Redesigning a Minibinder Against a Planctomycetaceae Protein

The target is an unannotated protein from a Planctomycetaceae bacterium, and the sequence shown may be one domain of it.

Target sequence: MGTIIEPGASILKDWVLKAKEYAPIIYDPNIRSSVIPDRSRYQEVVKNWVALSNVVKASEDDLAWLYPDTDPLEIARSWVSLGVELVVITKGENGIVGVTENQEVSIPGVQVDVIDTVGAGDTVGAVLVEALVEFGLEKLTSELLSHTLHRAVLAAAITCSRLGANPPTKTELL

Starting binder, a minibinder of 67 residues: SYRKNNTLILNDLEFILEHDPEIRDEMEKAIEDDGSDEDPRKLVPKVHEKILKRRREKREKILEENN

Modelled complex:
Amino acid sequence: MGTIIEPGASILKDWVLKAKEYAPIIYDPNIRSSVIPDRSRYQEVVKNWVALSNVVKASEDDLAWLYPDTDPLEIARSWVSLGVELVVITKGENGIVGVTENQEVSIPGVQVDVIDTVGAGDTVGAVLVEALVEFGLEKLTSELLSHTLHRAVLAAAITCSRLGANPPTKTELL
Amino acid sequence: SYRKNNTLILNDLEFILEHDPEIRDEMEKAIEDDGSDEDPRKLVPKVHEKILKRRREKREKILEENN
Repeated sequence: MGTIIEPGASILKDWVLKAKEYAPIIYDPNIRSSVIPDRSRYQEVVKNWVALSNVVKASEDDLAWLYPDTDPLEIARSWVSLGVELVVITKGENGIVGVTENQEVSIPGVQVDVIDTVGAGDTVGAVLVEALVEFGLEKLTSELLSHTLHRAVLAAAITCSRLGANPPTKTELL
Repeated sequence: SYRKNNTLILNDLEFILEHDPEIRDEMEKAIEDDGSDEDPRKLVPKVHEKILKRRREKREKILEENN
């Protein structure tokens, strides 16, 4: 709630403006419309954080709620035009799409017996953070994009086949 | 785990700012215009490590609840 609720949001924004010179920023809007149902306010807040971010991850459902009349791919492309280097759209059982300035990579979903979808989005985020930490932003957004998205789809599928938010270990994905 | 680069995750920063008064105080000091460059360079790695710790603890708690 610090990204939405003052005064925490103002402190965080001012600090991130300085800190972004020293580390890449990853953002997930993670829409909670049941808590904050004002779409116009949500759109404004999300756009401001997207503009500060290097990598954005969003579910297709969150994008549909946030911009109900706009194709998720058009949203991702507009965010890339704001300076975002990678937008990752999660599509549930239908897989994942990564959008950069130079490429759009679509990875189909892995069929599993879905037990619990809790933690699937956090699992994708964790794979992206792992790649950023290990390889850096330039490689993630270019030569390693397809590989990373494949790992993310597999990790999310494994998480959905388990009770609770129980993501795979690094070894399980090898 | 091996880490080469710091990464800031805005969603985890939200939680840290709310629940870690020491980090909140350091963030507030770092945004003051007093001429100090010390806090952004020192605070970013510290915050990164707090984010990773939070994610690890969250994972361990879920495993305990699910067996």

Every structure and every outcome described here was computed, not measured: each effect on binding was judged from a predicted model of the complex and how its interface rated.

The first design took the starting binder as its baseline and made two swaps in helix 3, Arg55Leu and Lys58Phe. Together they were expected to lower affinity for the target. In the baseline, both side chains made only slight contact, Arg55 with the target's Ala126 and Lys58 with its Asp122. The variant's placement could not be predicted with confidence, so its new contacts can't be read. One possible reason is the loss of two positive charges near the acidic Asp122. The baseline stayed as it was.

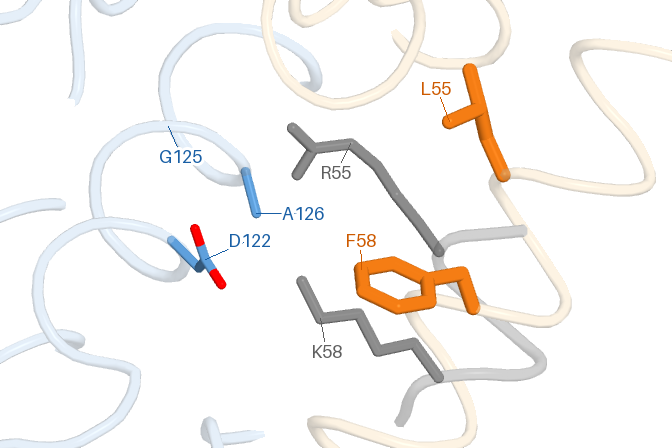
Arg55Leu and Lys58Phe, with the old side chains in gray, the new ones in orange and the target's Asp122, Gly125 and Ala126 in blue, the variant being laid onto the earlier design's pose. In every panel, a dashed line is a polar contact in that particular model; some don't hold up in repeat predictions, and the text doesn't count them.

The next design made one swap, Thr7Val, in the loop near the binder's start. Binding with Thr7Val was predicted to improve. Thr7 had rested against the target's Leu132, and Val7 touched both Leu132 and Val133. A wholly nonpolar side chain probably suits these two greasy neighbors better than one carrying a hydroxyl. Elsewhere, the binder's Arg59 lost its contact with Thr169 of the target. Val7 was carried forward into the baseline.

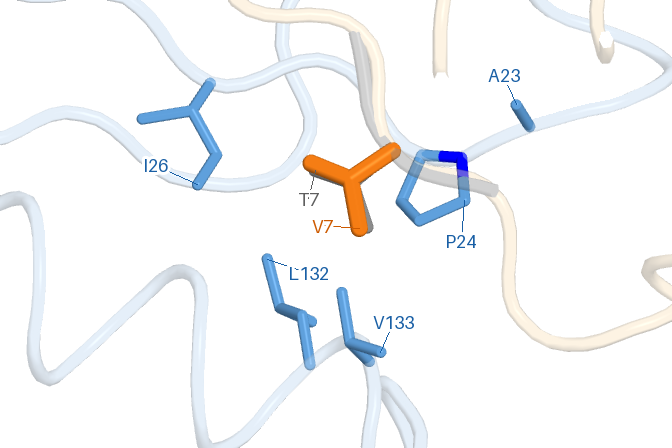
Thr7Val beside the target's Ala23, Pro24, Ile26, Leu132 and Val133.

Arg59Lys came next, near the far end of helix 3. What it did to binding, relative to the baseline, was reduce it by a large margin, according to the prediction. The side chain of Arg59 had hydrogen bonded to the backbone of the target's Pro167 and lain against that residue. With Lys59, the model no longer settled on a reliable pose. Lysine keeps the positive charge, so charge alone was probably not what mattered here. Arg59 stayed.

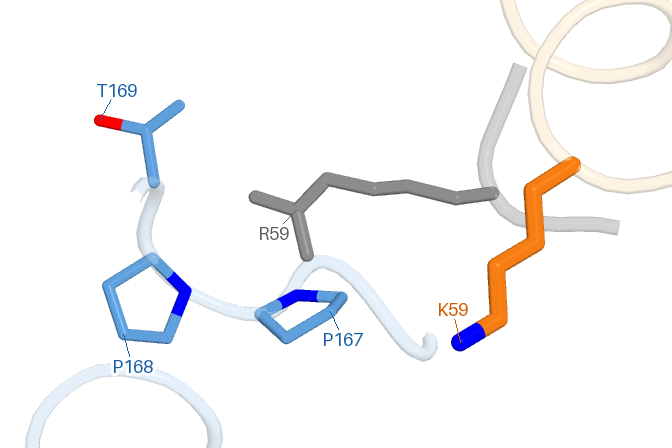
Arg59Lys near the target's Pro167, Pro168 and Thr169, laid onto the earlier design's pose.

Another design paired Ala30Ile, in helix 2, with Arg59Met. For this variant, we'd expect binding to be far weaker than the baseline's. Ala30 had only grazed the target's Trp15 and Lys18, while Arg59 held Pro167 as before. Again no trustworthy pose emerged. Methionine can't replace arginine's hydrogen bond, which may be part of the problem, but the pair doesn't show how much each swap contributed. Neither was kept.

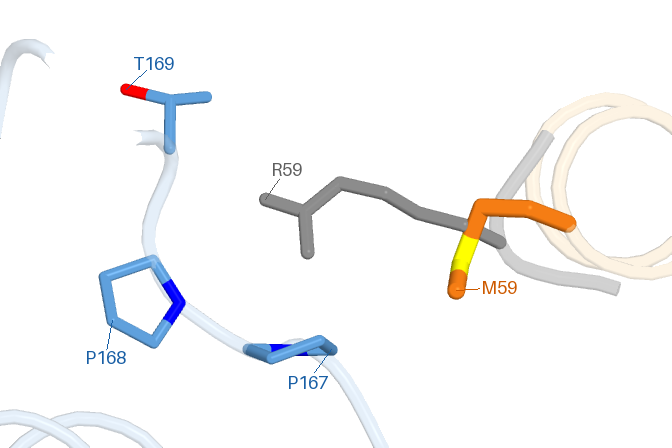
Arg59Met near the target's Pro167, Pro168 and Thr169, laid onto the earlier design's pose.

Leu8Met and Leu10Met were then tried together, where the loop runs into helix 1. Applied to this binder, they were predicted to yield a much looser binder of the target. Leu8 had sat against the target's Trp15, Ala23 and Ile25, and Leu10 against Val16, Ile25, Tyr27 and Trp49. The backbones of both residues also hydrogen bonded with the target's backbone. The variant's pose was too uncertain to show what became of this. Methionine is also nonpolar, so polarity doesn't explain the drop; its longer, more flexible side chain may fit less well. Both leucines stayed.

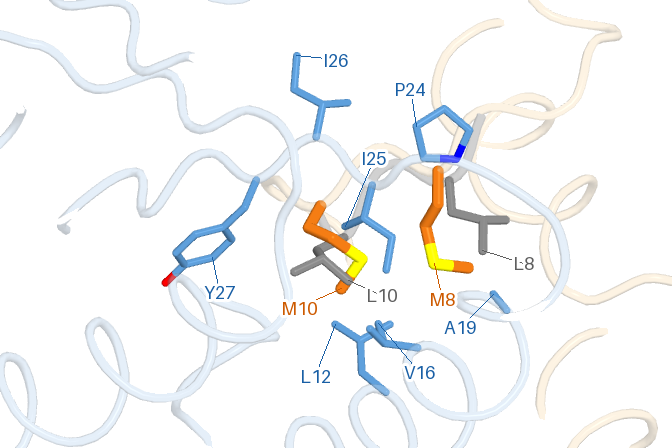
Leu8Met and Leu10Met among the target's Leu12, Val16, Ala19, Pro24, Ile25, Ile26 and Tyr27.

Ala30Gln tested position 30 by itself. When it was introduced, the complex with the target was predicted to be far weaker. Ala30 made only light contact with Trp15 and Lys18 of the target, and the variant gave no dependable pose to compare. Perhaps a larger, polar side chain is poorly accommodated beside Trp15, though the contacts can't confirm it. The baseline kept Ala30.

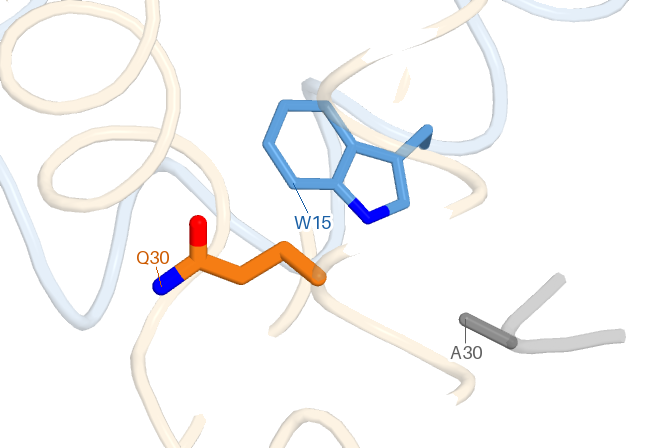
Ala30Gln beside the target's Trp15, laid onto the earlier design's pose.

Asn5His returned to the loop near the binder's start. In the binder, this swap was expected to raise affinity for the target. The side chain of Asn5 had hydrogen bonded to the backbone of the target's Val133. His5 kept a side-chain bond of that kind, added a hydrogen bond between the two backbones, and reached Phe135 and Gly136 as well as Val133. An aromatic ring that can also hydrogen bond seems well matched to this mixed surface. His5 joined the baseline.

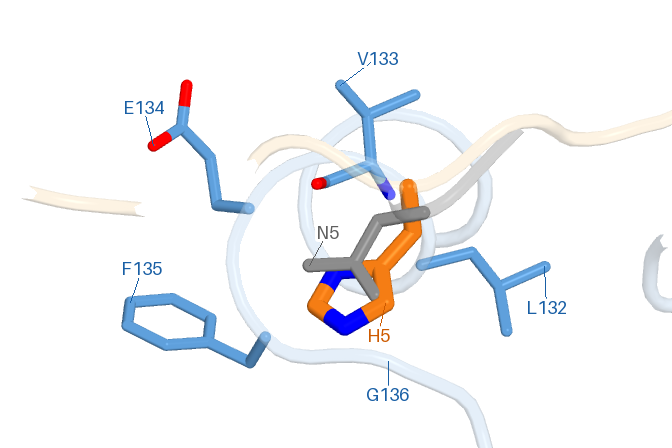
Asn5His against the target's Leu132, Val133, Glu134, Phe135 and Gly136.

The following design combined His5Phe with Met27Gln, the latter in helix 2. Binding with the pair was predicted to worsen sharply. Phe5 kept the backbone-to-backbone bond with Val133 and gained contact with the target's Glu134, but lost the side-chain hydrogen bond, which phenylalanine can't make. Gln27 still touched Trp15, as Met27 had. Leu17 and Glu28 of the binder also lost their contacts with Gly8 and Ile11. That missing bond may have contributed, but the two swaps can't be separated. His5 and Met27 stayed.

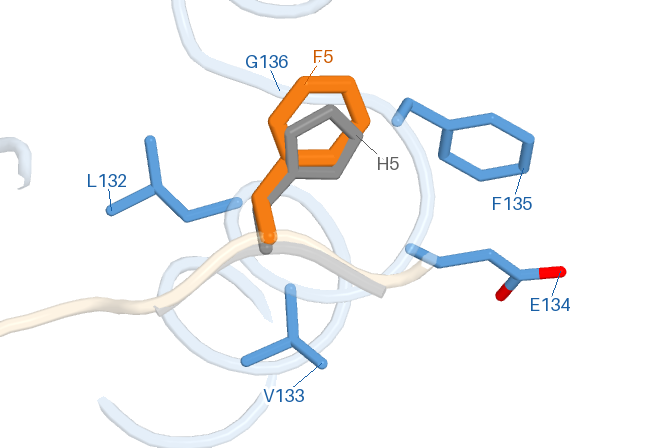
His5Phe against the target's Leu132, Val133, Glu134, Phe135 and Gly136.

Leu10Ile, at the start of helix 1, was paired with Leu52Met in helix 3. What they did to binding, relative to the baseline, was improve it, by prediction. Ile10 kept every contact of Leu10: Val16, Ile25, Tyr27 and Trp49 of the target, plus the backbone bond with Ile26. Leu52 had made no steady contact, whereas Met52 reached the target's Val129. That added nonpolar contact may have helped, but the pair leaves the credit open. Both swaps were carried forward.

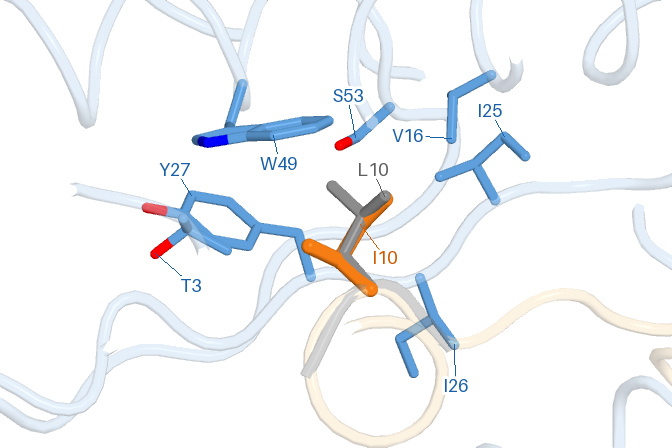
Leu10Ile among the target's Thr3, Val16, Ile25, Ile26, Tyr27, Trp49 and Ser53.

Pro40Val, at the start of helix 3, came with Ile51Gln, further along it. For this variant, we'd expect binding to be stronger than the baseline's. Pro40 had touched only the target's Tyr22, while Val40 met Trp15, Lys18, Ala19 and Tyr22. Position 51 had no steady contact before or after. The wider nonpolar contact at 40 is a plausible reason, though not an isolated one. Leu8 gained Ala19 and Met27 gained Leu12, while Leu13 lost Trp15 and Met52 lost Val129. Val40 and Gln51 entered the baseline.

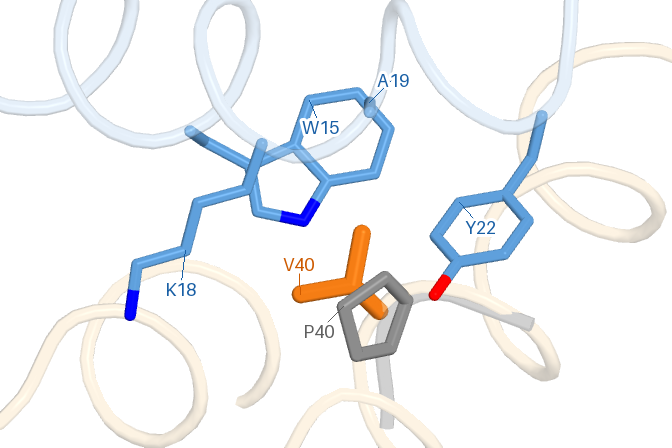
Pro40Val against the target's Trp15, Lys18, Ala19 and Tyr22.

Asn6Pro and Ile9Ser both changed the loop before helix 1. Applied to this binder, they were predicted to yield a binder about equivalent to the baseline. Asn6 had brushed Ala23 and Pro24, and Pro6 settled against Ala23. Ile9 had rested on the target's Ile26 and Val129; the small, polar Ser9 kept only a faint touch on Ile26. Met52 regained Val129, which may have offset part of that loss. The baseline was unchanged.

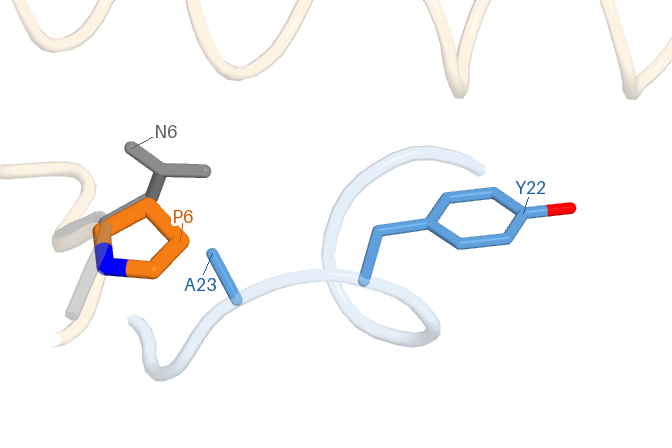
Asn6Pro beside the target's Tyr22 and Ala23.

Glu14Met was a single swap in helix 1. When it was introduced, the complex with the target was predicted to be no different in strength. Glu14 had touched Gly2 and Thr3 of the target and hydrogen bonded to Thr3, including its backbone. Met14 gave up those bonds, kept contact with Thr3 and gained Trp49. Nonpolar contact with the tryptophan may have made up for the lost polar ones. Glu14 remained in the baseline.

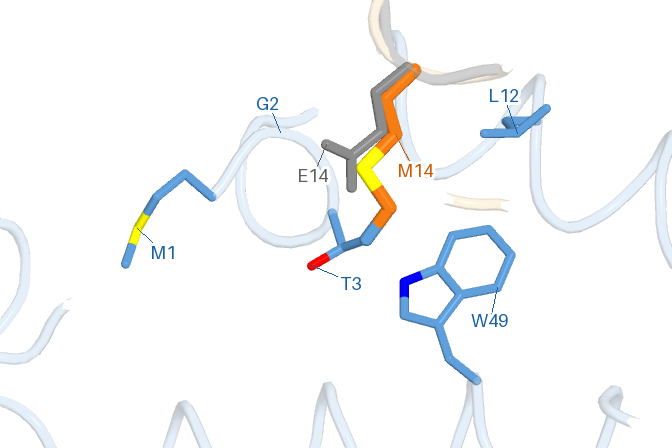
Glu14Met beside the target's Met1, Gly2, Thr3, Leu12 and Trp49.

Val7Trp and Val40Phe placed two large aromatic side chains at once. In the binder, they were expected to lower affinity for the target by a large margin. Trp7 kept Leu132 and Val133 and added the target's Pro24, Ile26 and Leu137, while Phe40 touched the same four residues as Val40. Yet His5 lost both its hydrogen bonds and its contact with Val133. The bulk of Trp7, two residues away, may have disturbed it, but the pair doesn't prove that. Both valines stayed.

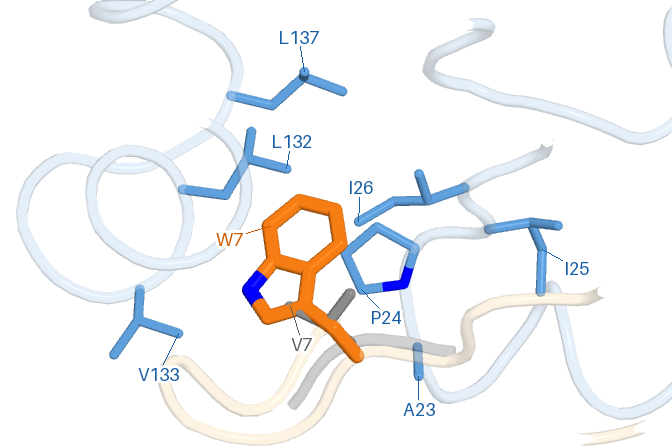
Val7Trp among the target's Ala23, Pro24, Ile25, Ile26, Leu132, Val133 and Leu137.

Leu13Phe in helix 1 was joined by Glu28Val in helix 2. Binding with this pair was predicted to hold. Leu13 had touched the target's Leu12, and Phe13 added Trp15 and Val16. Val28 still met Ile11, as Glu28 had. The binder's Asp37 formed a salt bridge with the target's Lys18, but Glu14 lost contact with Thr3 and Leu17 lost Gly8. Gains and losses may simply have balanced. The baseline didn't change.

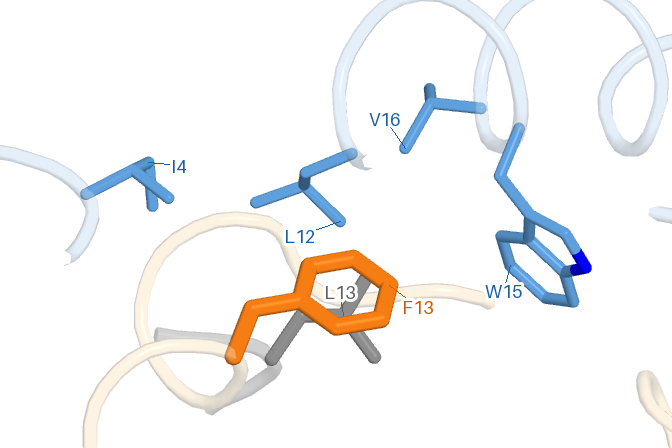
Leu13Phe beside the target's Ile4, Leu12, Trp15 and Val16.

Glu14Gly removed the side chain at position 14. What it did to binding, relative to the baseline, was essentially nothing, by prediction. The hydrogen bonds to Thr3 disappeared, and Gly14 only skimmed Gly2, Thr3 and Leu12 of the target. The bonds of Glu14 therefore seem to add little to the predicted strength. Glu14 was retained.

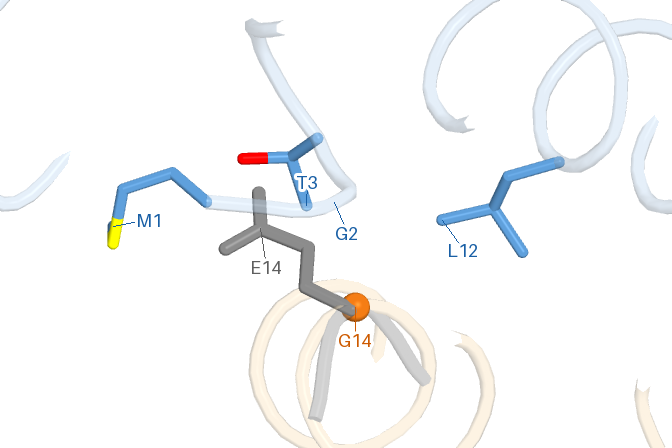
Glu14Gly beside the target's Met1, Gly2, Thr3 and Leu12.

The overall best was therefore the design that introduced Pro40Val and Ile51Gln, which also carried Asn5His, Thr7Val, Leu10Ile and Leu52Met. It was predicted to bind far more strongly than the starting binder.

Best design: SYRKHNVLIINDLEFILEHDPEIRDEMEKAIEDDGSDEDVRKLVPKVHEKQMKRRREKREKILEENN

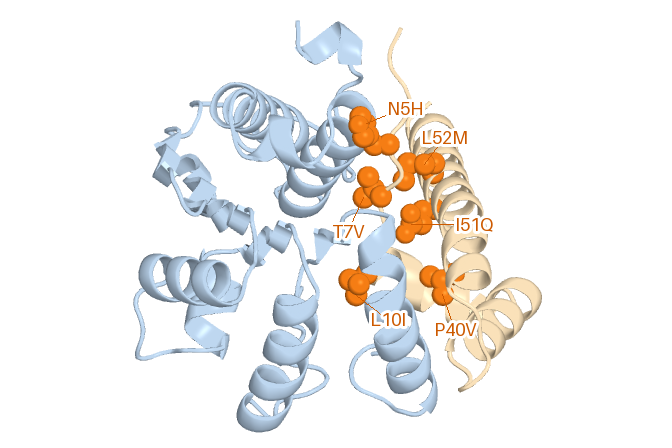
The whole complex of the best design, with the target in pale blue, the binder in pale orange and the side chains that differ from the start as orange spheres.

The predictions favor a binder whose opening loop lines up with the target. At position 5, they favor a side chain that can hydrogen bond to the backbone of Val133, with histidine ahead of asparagine; phenylalanine fared badly, though alongside Met27Gln. Position 7 favors a modest nonpolar side chain such as valine against Leu132 and Val133. Tryptophan there did poorly, but only together with Val40Phe.

Positions 8 and 10 favor compact, branched nonpolar side chains around Trp15, Ile25 and Trp49. Leucine at 8 and leucine or isoleucine at 10 served well, while methionine at both was costly. At position 40, valine is favored for its contact with Trp15, Lys18, Ala19 and Tyr22, with the caution that it arrived with Ile51Gln.

Ala30 is best left small, since glutamine alone was predicted to be very costly. Arg59 is best left alone too, since even lysine was, although arginine's contact with Pro167 is no longer a steady one in the best design. Removing the positive charges at 55 and 58 together also looks unwise. Position 14 is freer: glutamate, methionine and glycine were predicted to perform about equally, so it is a reasonable place to change the binder for other reasons.